The target is a putative Lrp/AsnC family transcription regulator from Thermococcus.

Target sequence: MEAFLLLVTDARNDDCVLERVLGLPQVFEVHRLYGYYDILARVSVEDPEELSEIQRELLNTGRVLLIETLICAEGAS

Starting antibody Fv, with heavy (HC) and light (LC) chains each numbered sequentially: VH: QVQLQESGPGLVKPSQTLSLTCSFSGFSLSDLGYGVGWIRQPSGKGLEWLAYIRGSGSTFYNPSLKSRLTISKDTSKNQVSLKITSVTAADTAVYFCARMDQKIFDYWGQGTLVTVSS VL: DIQMTQSTSSLSASVGDRVTITCRASQRVGKNLAWYQQKPGKAVKLLIYYTDRLQSGVPSRFSGSGSGTDYTLTISSLQQEDFATYFCQQGYTGTVTFGQGTKLEIK

All structures and binding outcomes here are computed predictions, not measurements.

## Design 1

What does HC Ser58Glu do to predicted affinity for the target?

Result: Leaves it about the same, so the starting design stays. Serine hydrogen-bonds to target Glu19, whereas glutamate puts a like charge beside it. The contacts do not explain why this is tolerated.

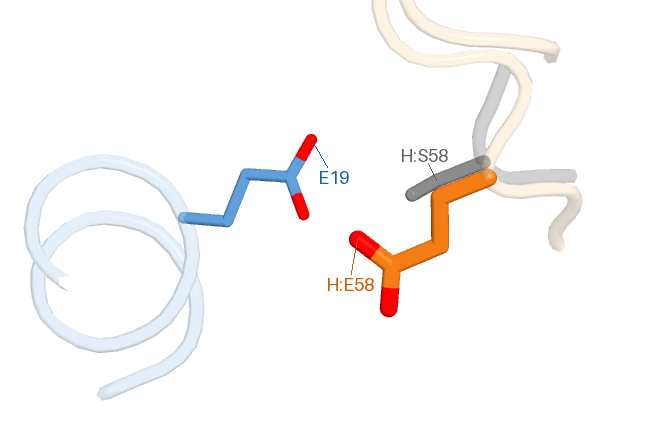
HC Ser58Glu near target Glu19, with the old side chain gray, the new one orange and target residues blue. Throughout, dashed lines are the polar contacts of just the one model drawn; a bond that most other predictions lack is treated as absent in the text.

## Design 2

Would LC Tyr92Leu be a gain or a loss for binding?

Result: A large predicted loss. Tyrosine rests against target Pro25, and with leucine the antibody cannot be placed reliably. Aromatic rings often stack well on proline, which may be what leucine lacks.

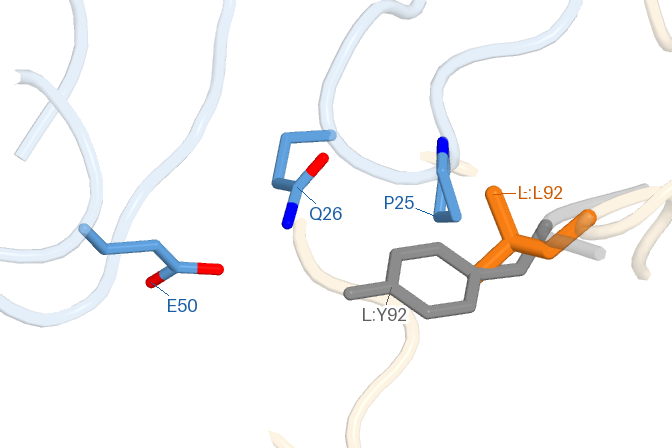
LC Tyr92Leu overlaid on the earlier pose, with target Pro25, Gln26 and Glu50.

## Design 3

Is HC Ser56Arg likely to hurt the interaction?

Result: Yes, it is predicted to hurt badly. Serine sits against target Glu19 and hydrogen-bonds to it, while arginine yields no dependable complex. Despite its complementary charge, arginine is probably too bulky here.

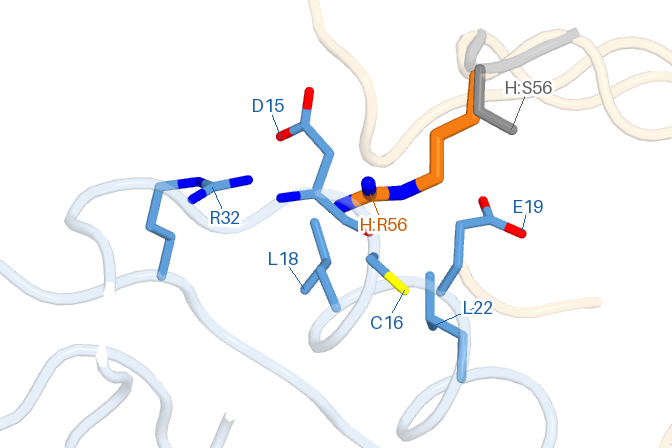
HC Ser56Arg overlaid on the earlier pose, with target Asp15, Leu18, Glu19 and Leu22.

## Design 4

Any binding benefit from HC Lys103Phe?

Result: None. It is a major predicted liability. Lysine hydrogen-bonds to the backbone of target Leu22, Leu24 and Val27. A phenyl ring cannot donate such bonds to carbonyl oxygens, which may explain why the antibody's placement becomes uncertain.

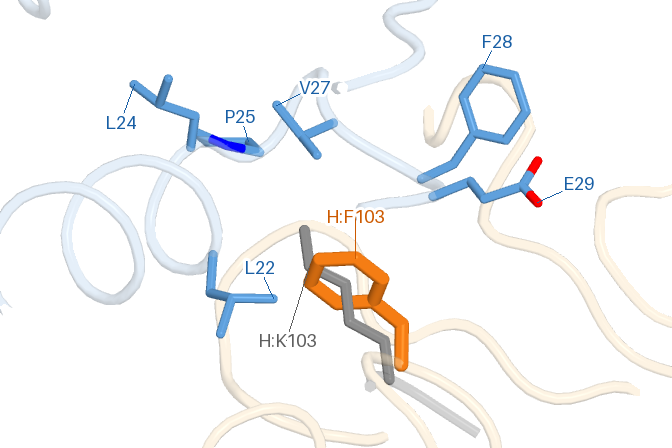
HC Lys103Phe with target Leu22, Leu24 and Val27.

## Design 5

What does HC Leu32Ile do to affinity?

Result: Raises it, in the prediction. Leucine lies against target Asp15, and isoleucine keeps that contact while also reaching Leu18 in the same helix. Branching closer to the backbone seems to suit this hydrophobic neighbor. The swap is carried forward.

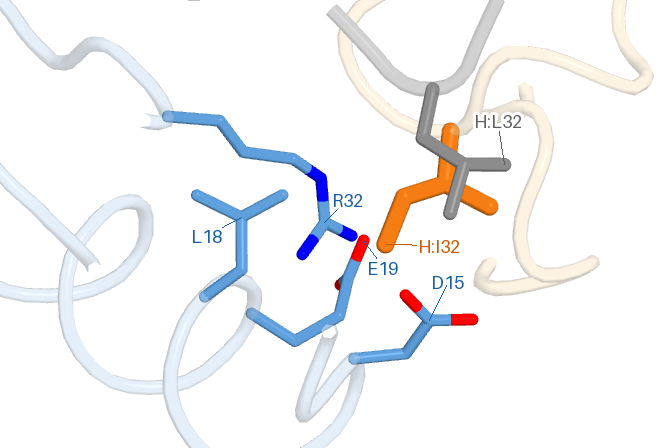
HC Leu32Ile with target Asp15, Leu18 and Glu19.

## Design 6

Would HC Arg54Tyr be a gain or a loss?

Result: A large predicted loss against the best design so far. Arginine forms a salt bridge with target Glu19, which neutral tyrosine cannot replace. That may be why no convincing complex emerges.

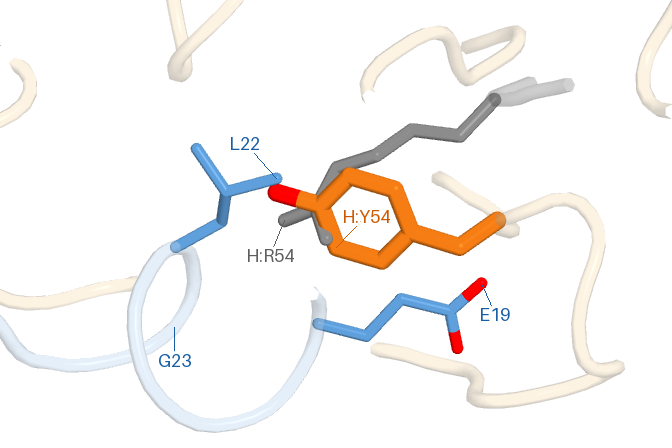
HC Arg54Tyr with target Glu19, Leu22 and Gly23.

## Design 7

Is LC Asn32Met likely to hurt the interaction?

Result: Yes, predicted binding weakens. Methionine still touches target Phe28 but gives up asparagine's hydrogen bonds to the backbone of target Pro25 and Val27. LC Lys31 also stops packing against target Glu2. New bonds elsewhere apparently fail to compensate: LC Tyr50 hydrogen-bonds to the target's Phe28 backbone, and LC Arg53 forms a salt bridge with target Glu29.

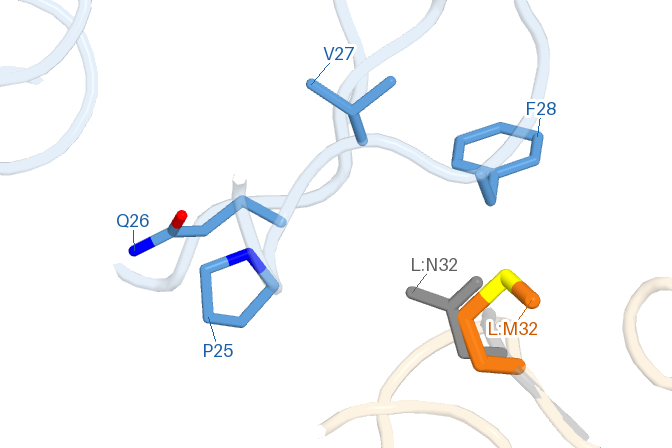
LC Asn32Met with target Pro25, Val27 and Phe28.

## Design 8

Any binding benefit from LC Arg28Gln?

Result: None. Predicted binding is far worse. Arginine leans on target Glu46 and forms salt bridges with both it and Glu50. Glutamine leaves the binding mode unresolved, suggesting that this acidic pair needs a positive partner.

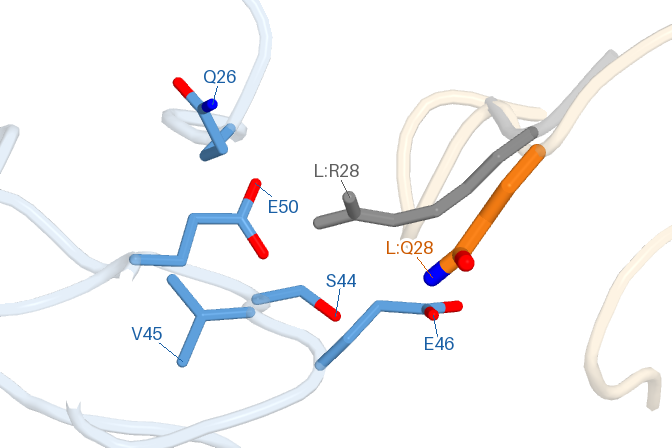
LC Arg28Gln overlaid on the earlier pose, with target Glu46 and Glu50.

## Design 9

What does LC Tyr50Asn do to affinity?

Result: Raises predicted affinity. Tyrosine lies against Phe28 and Glu29 on a target strand, while asparagine touches only Phe28. A smaller polar side chain may fit more easily, though the contacts alone do not explain the gain. The swap joins HC Leu32Ile in the best design so far.

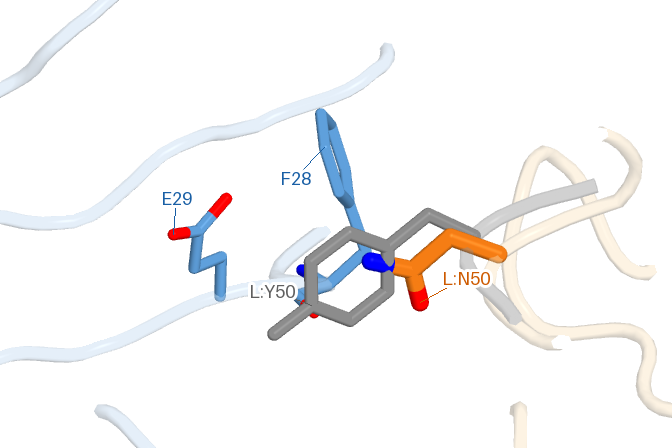
LC Tyr50Asn with target Phe28 and Glu29.

## Design 10

Would HC Gln102His be a gain or a loss?

Result: A predicted loss. Like glutamine, histidine contacts target Leu22 and Val30 and hydrogen-bonds to the Val30 backbone. It also touches target Glu29, and HC Lys103 gains a bond to the target's Pro25 backbone. These added contacts leave the decline unexplained.

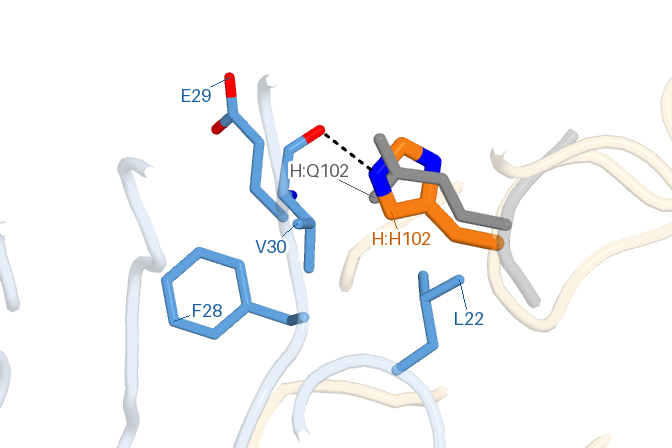
HC Gln102His with target Leu22, Glu29 and Val30.

## Design 11

Is HC Arg54Glu likely to hurt the interaction?

Result: Yes, severely, according to the prediction. In the best design so far, arginine only grazes target Glu19 and Leu22, yet glutamate produces no trustworthy complex. Repulsion from Glu19 may contribute, but neutral tyrosine also fares badly, pointing to the loss of arginine itself.

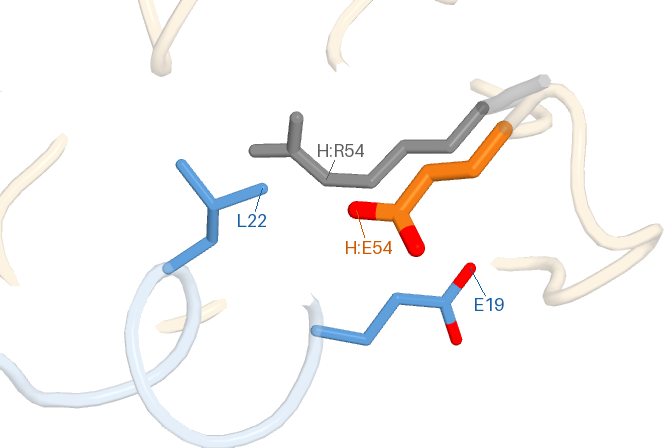
HC Arg54Glu with target Glu19 and Leu22.

## Design 12

Any binding benefit from LC Arg28Ser?

Result: None. It carries a heavy predicted cost. Short, neutral serine cannot reproduce the salt bridges to target Glu46 and Glu50, and the antibody has no clear position. As with glutamine, the missing charge is a likely cause.

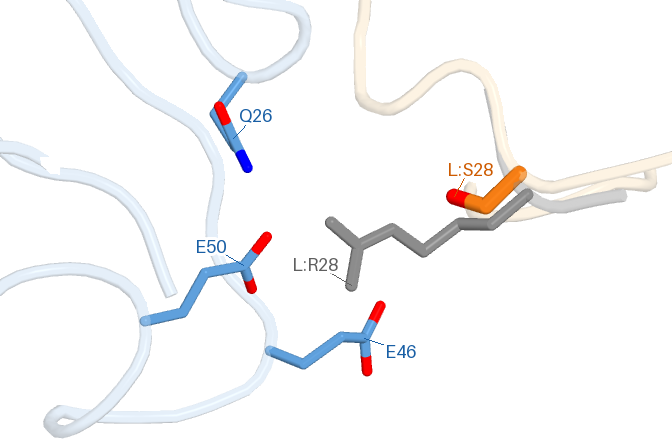
LC Arg28Ser with target Gln26, Glu46 and Glu50.

## Design 13

What does HC Arg54His do to affinity?

Result: Sharply reduces predicted affinity. Arginine's light contact with target Glu19 and Leu22 gives way to an uncertain complex. Histidine is shorter and mostly uncharged, so all three replacements suggest that arginine's reach and charge matter more than its contacts show.

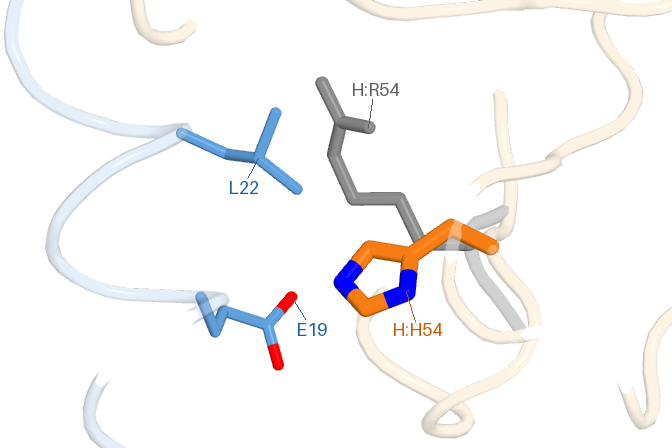
HC Arg54His overlaid on the earlier pose, with target Glu19 and Leu22.

## Design 14

Is HC Lys103Arg likely to hurt the interaction?

Result: Yes, it is expected to. Lysine at this stage hydrogen-bonds to the backbone of target Leu24 and Val27, and arginine keeps both and adds Leu22. The contacts do not account for the loss, though lysine's compact tip may fit among these carbonyls better.

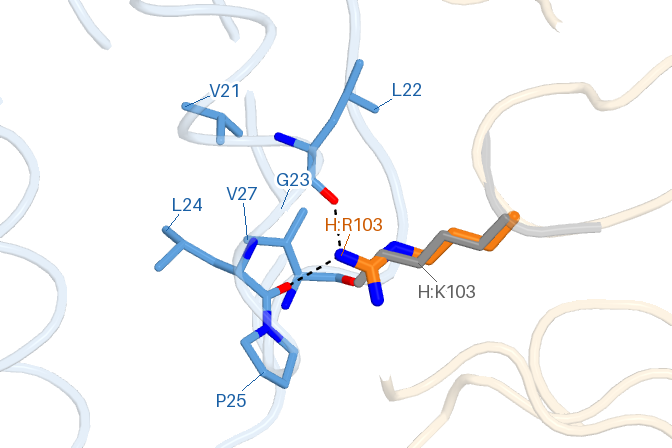
HC Lys103Arg with target Leu22, Leu24 and Val27.

## Design 15

Any binding benefit from LC Lys31Gln?

Result: None. It is a predicted liability. Lysine lies against target Glu2, Phe28 and Ser44 and forms a salt bridge with Glu2. Glutamine retains only the Phe28 contact, so the charge probably helps hold the side chain across these strands.

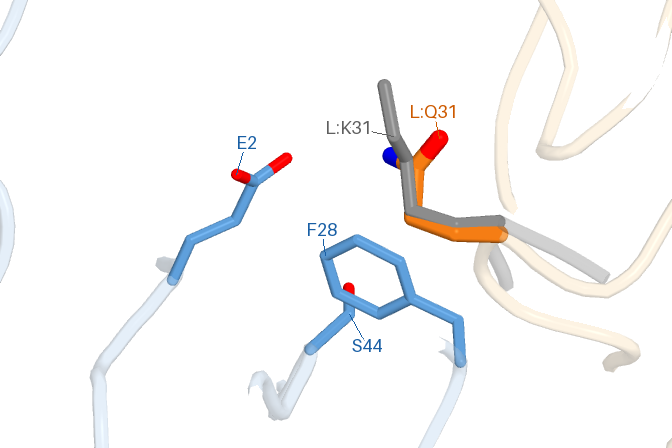
LC Lys31Gln with target Glu2, Phe28 and Ser44.

## Design 16

What does LC Gly94Glu do to affinity?

Result: Leaves predicted affinity about the same, and the swap is not kept. Glycine has no consistent target contact, and glutamate merely brushes target Gly23. This position seems to lie at the rim of the interface.

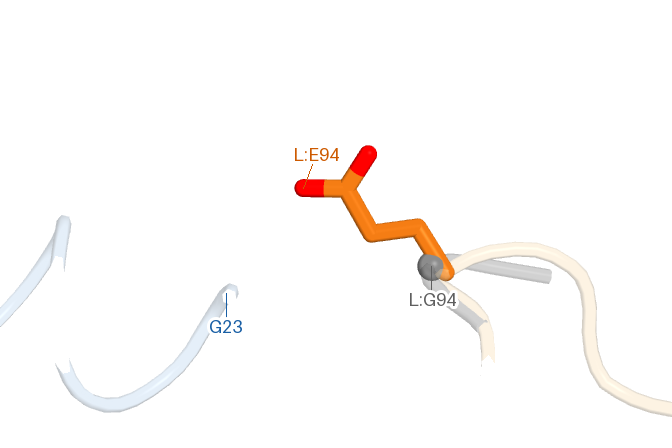
LC Gly94Glu with target Gly23.

## Design 17

Would HC Gly33Leu be a gain or a loss?

Result: A predicted gain. Glycine makes no lasting contact, whereas leucine settles against target Leu18, plausibly covering hydrophobic surface on the helix. HC Lys103 also regains its hydrogen bond to the target's Leu22 backbone. The swap is carried forward.

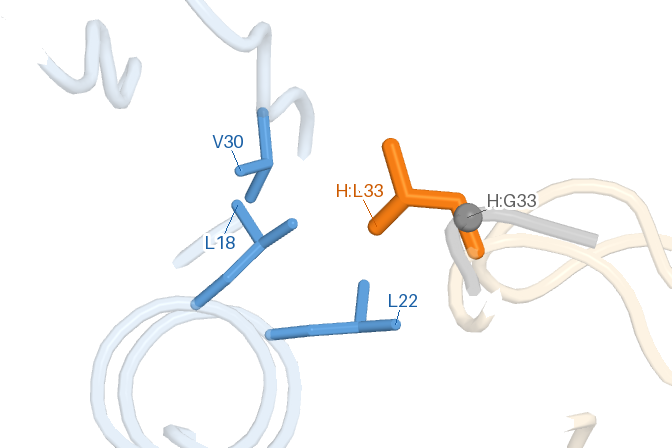
HC Gly33Leu with target Leu18, Leu22 and Val30.

## Design 18

Is HC Gln102Tyr likely to hurt the interaction?

Result: Yes, predicted binding falls steeply. Tyrosine keeps contact with target Leu22 and Val30 and adds Val27 and Phe28, but its backbone hydrogen bond goes to Val27 instead of Val30. HC Lys103 loses its bond and packing with target Leu22 and gains a bond to the Pro25 backbone. HC Ile32 leaves target Glu19, while HC Leu33 reaches target Leu22. The large ring appears to unsettle its neighbors.

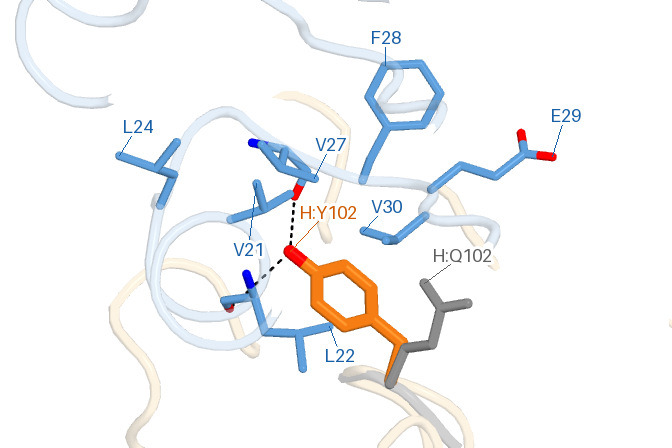
HC Gln102Tyr with target Leu22, Val27, Phe28 and Val30.

## What this target wants

The best design overall is HC Leu32Ile + HC Gly33Leu + LC Tyr50Asn. It is predicted to bind far better than the start, with a confidently modelled interface.

Final sequence: VH: QVQLQESGPGLVKPSQTLSLTCSFSGFSLSDILYGVGWIRQPSGKGLEWLAYIRGSGSTFYNPSLKSRLTISKDTSKNQVSLKITSVTAADTAVYFCARMDQKIFDYWGQGTLVTVSS VL: DIQMTQSTSSLSASVGDRVTITCRASQRVGKNLAWYQQKPGKAVKLLIYNTDRLQSGVPSRFSGSGSGTDYTLTISSLQQEDFATYFCQQGYTGTVTFGQGTKLEIK

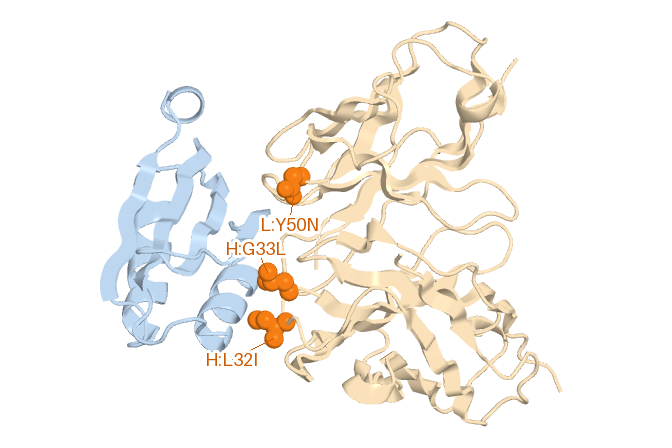
The whole final complex, with the target pale blue, the binder pale orange and side chains that differ from the start as orange spheres.

The predictions favor positive side chains near the target's glutamates: LC Arg28 at Glu46 and Glu50, and LC Lys31 at Glu2. They also favor keeping HC Arg54, which begins paired with target Glu19 and ends against Leu22.

Along the target's backbone from Leu22 to Val30, they favor closely fitting hydrogen-bond partners: HC Lys103, HC Gln102, LC Asn32 and LC Asn50, which bonds to the Phe28 backbone in the final complex. Target Leu18 suits the aliphatic HC Ile32 and Leu33, target Pro25 the aromatic LC Tyr92, and target Glu19 the small, polar HC Ser56. HC Ser58 and LC Gly94 each tolerate glutamate without benefit.

The predictions argue against removing the key positive charges, replacing backbone-binding groups with hydrophobic ones, or adding bulk at HC positions 56, 102 and 103, even when the larger residue makes more contacts.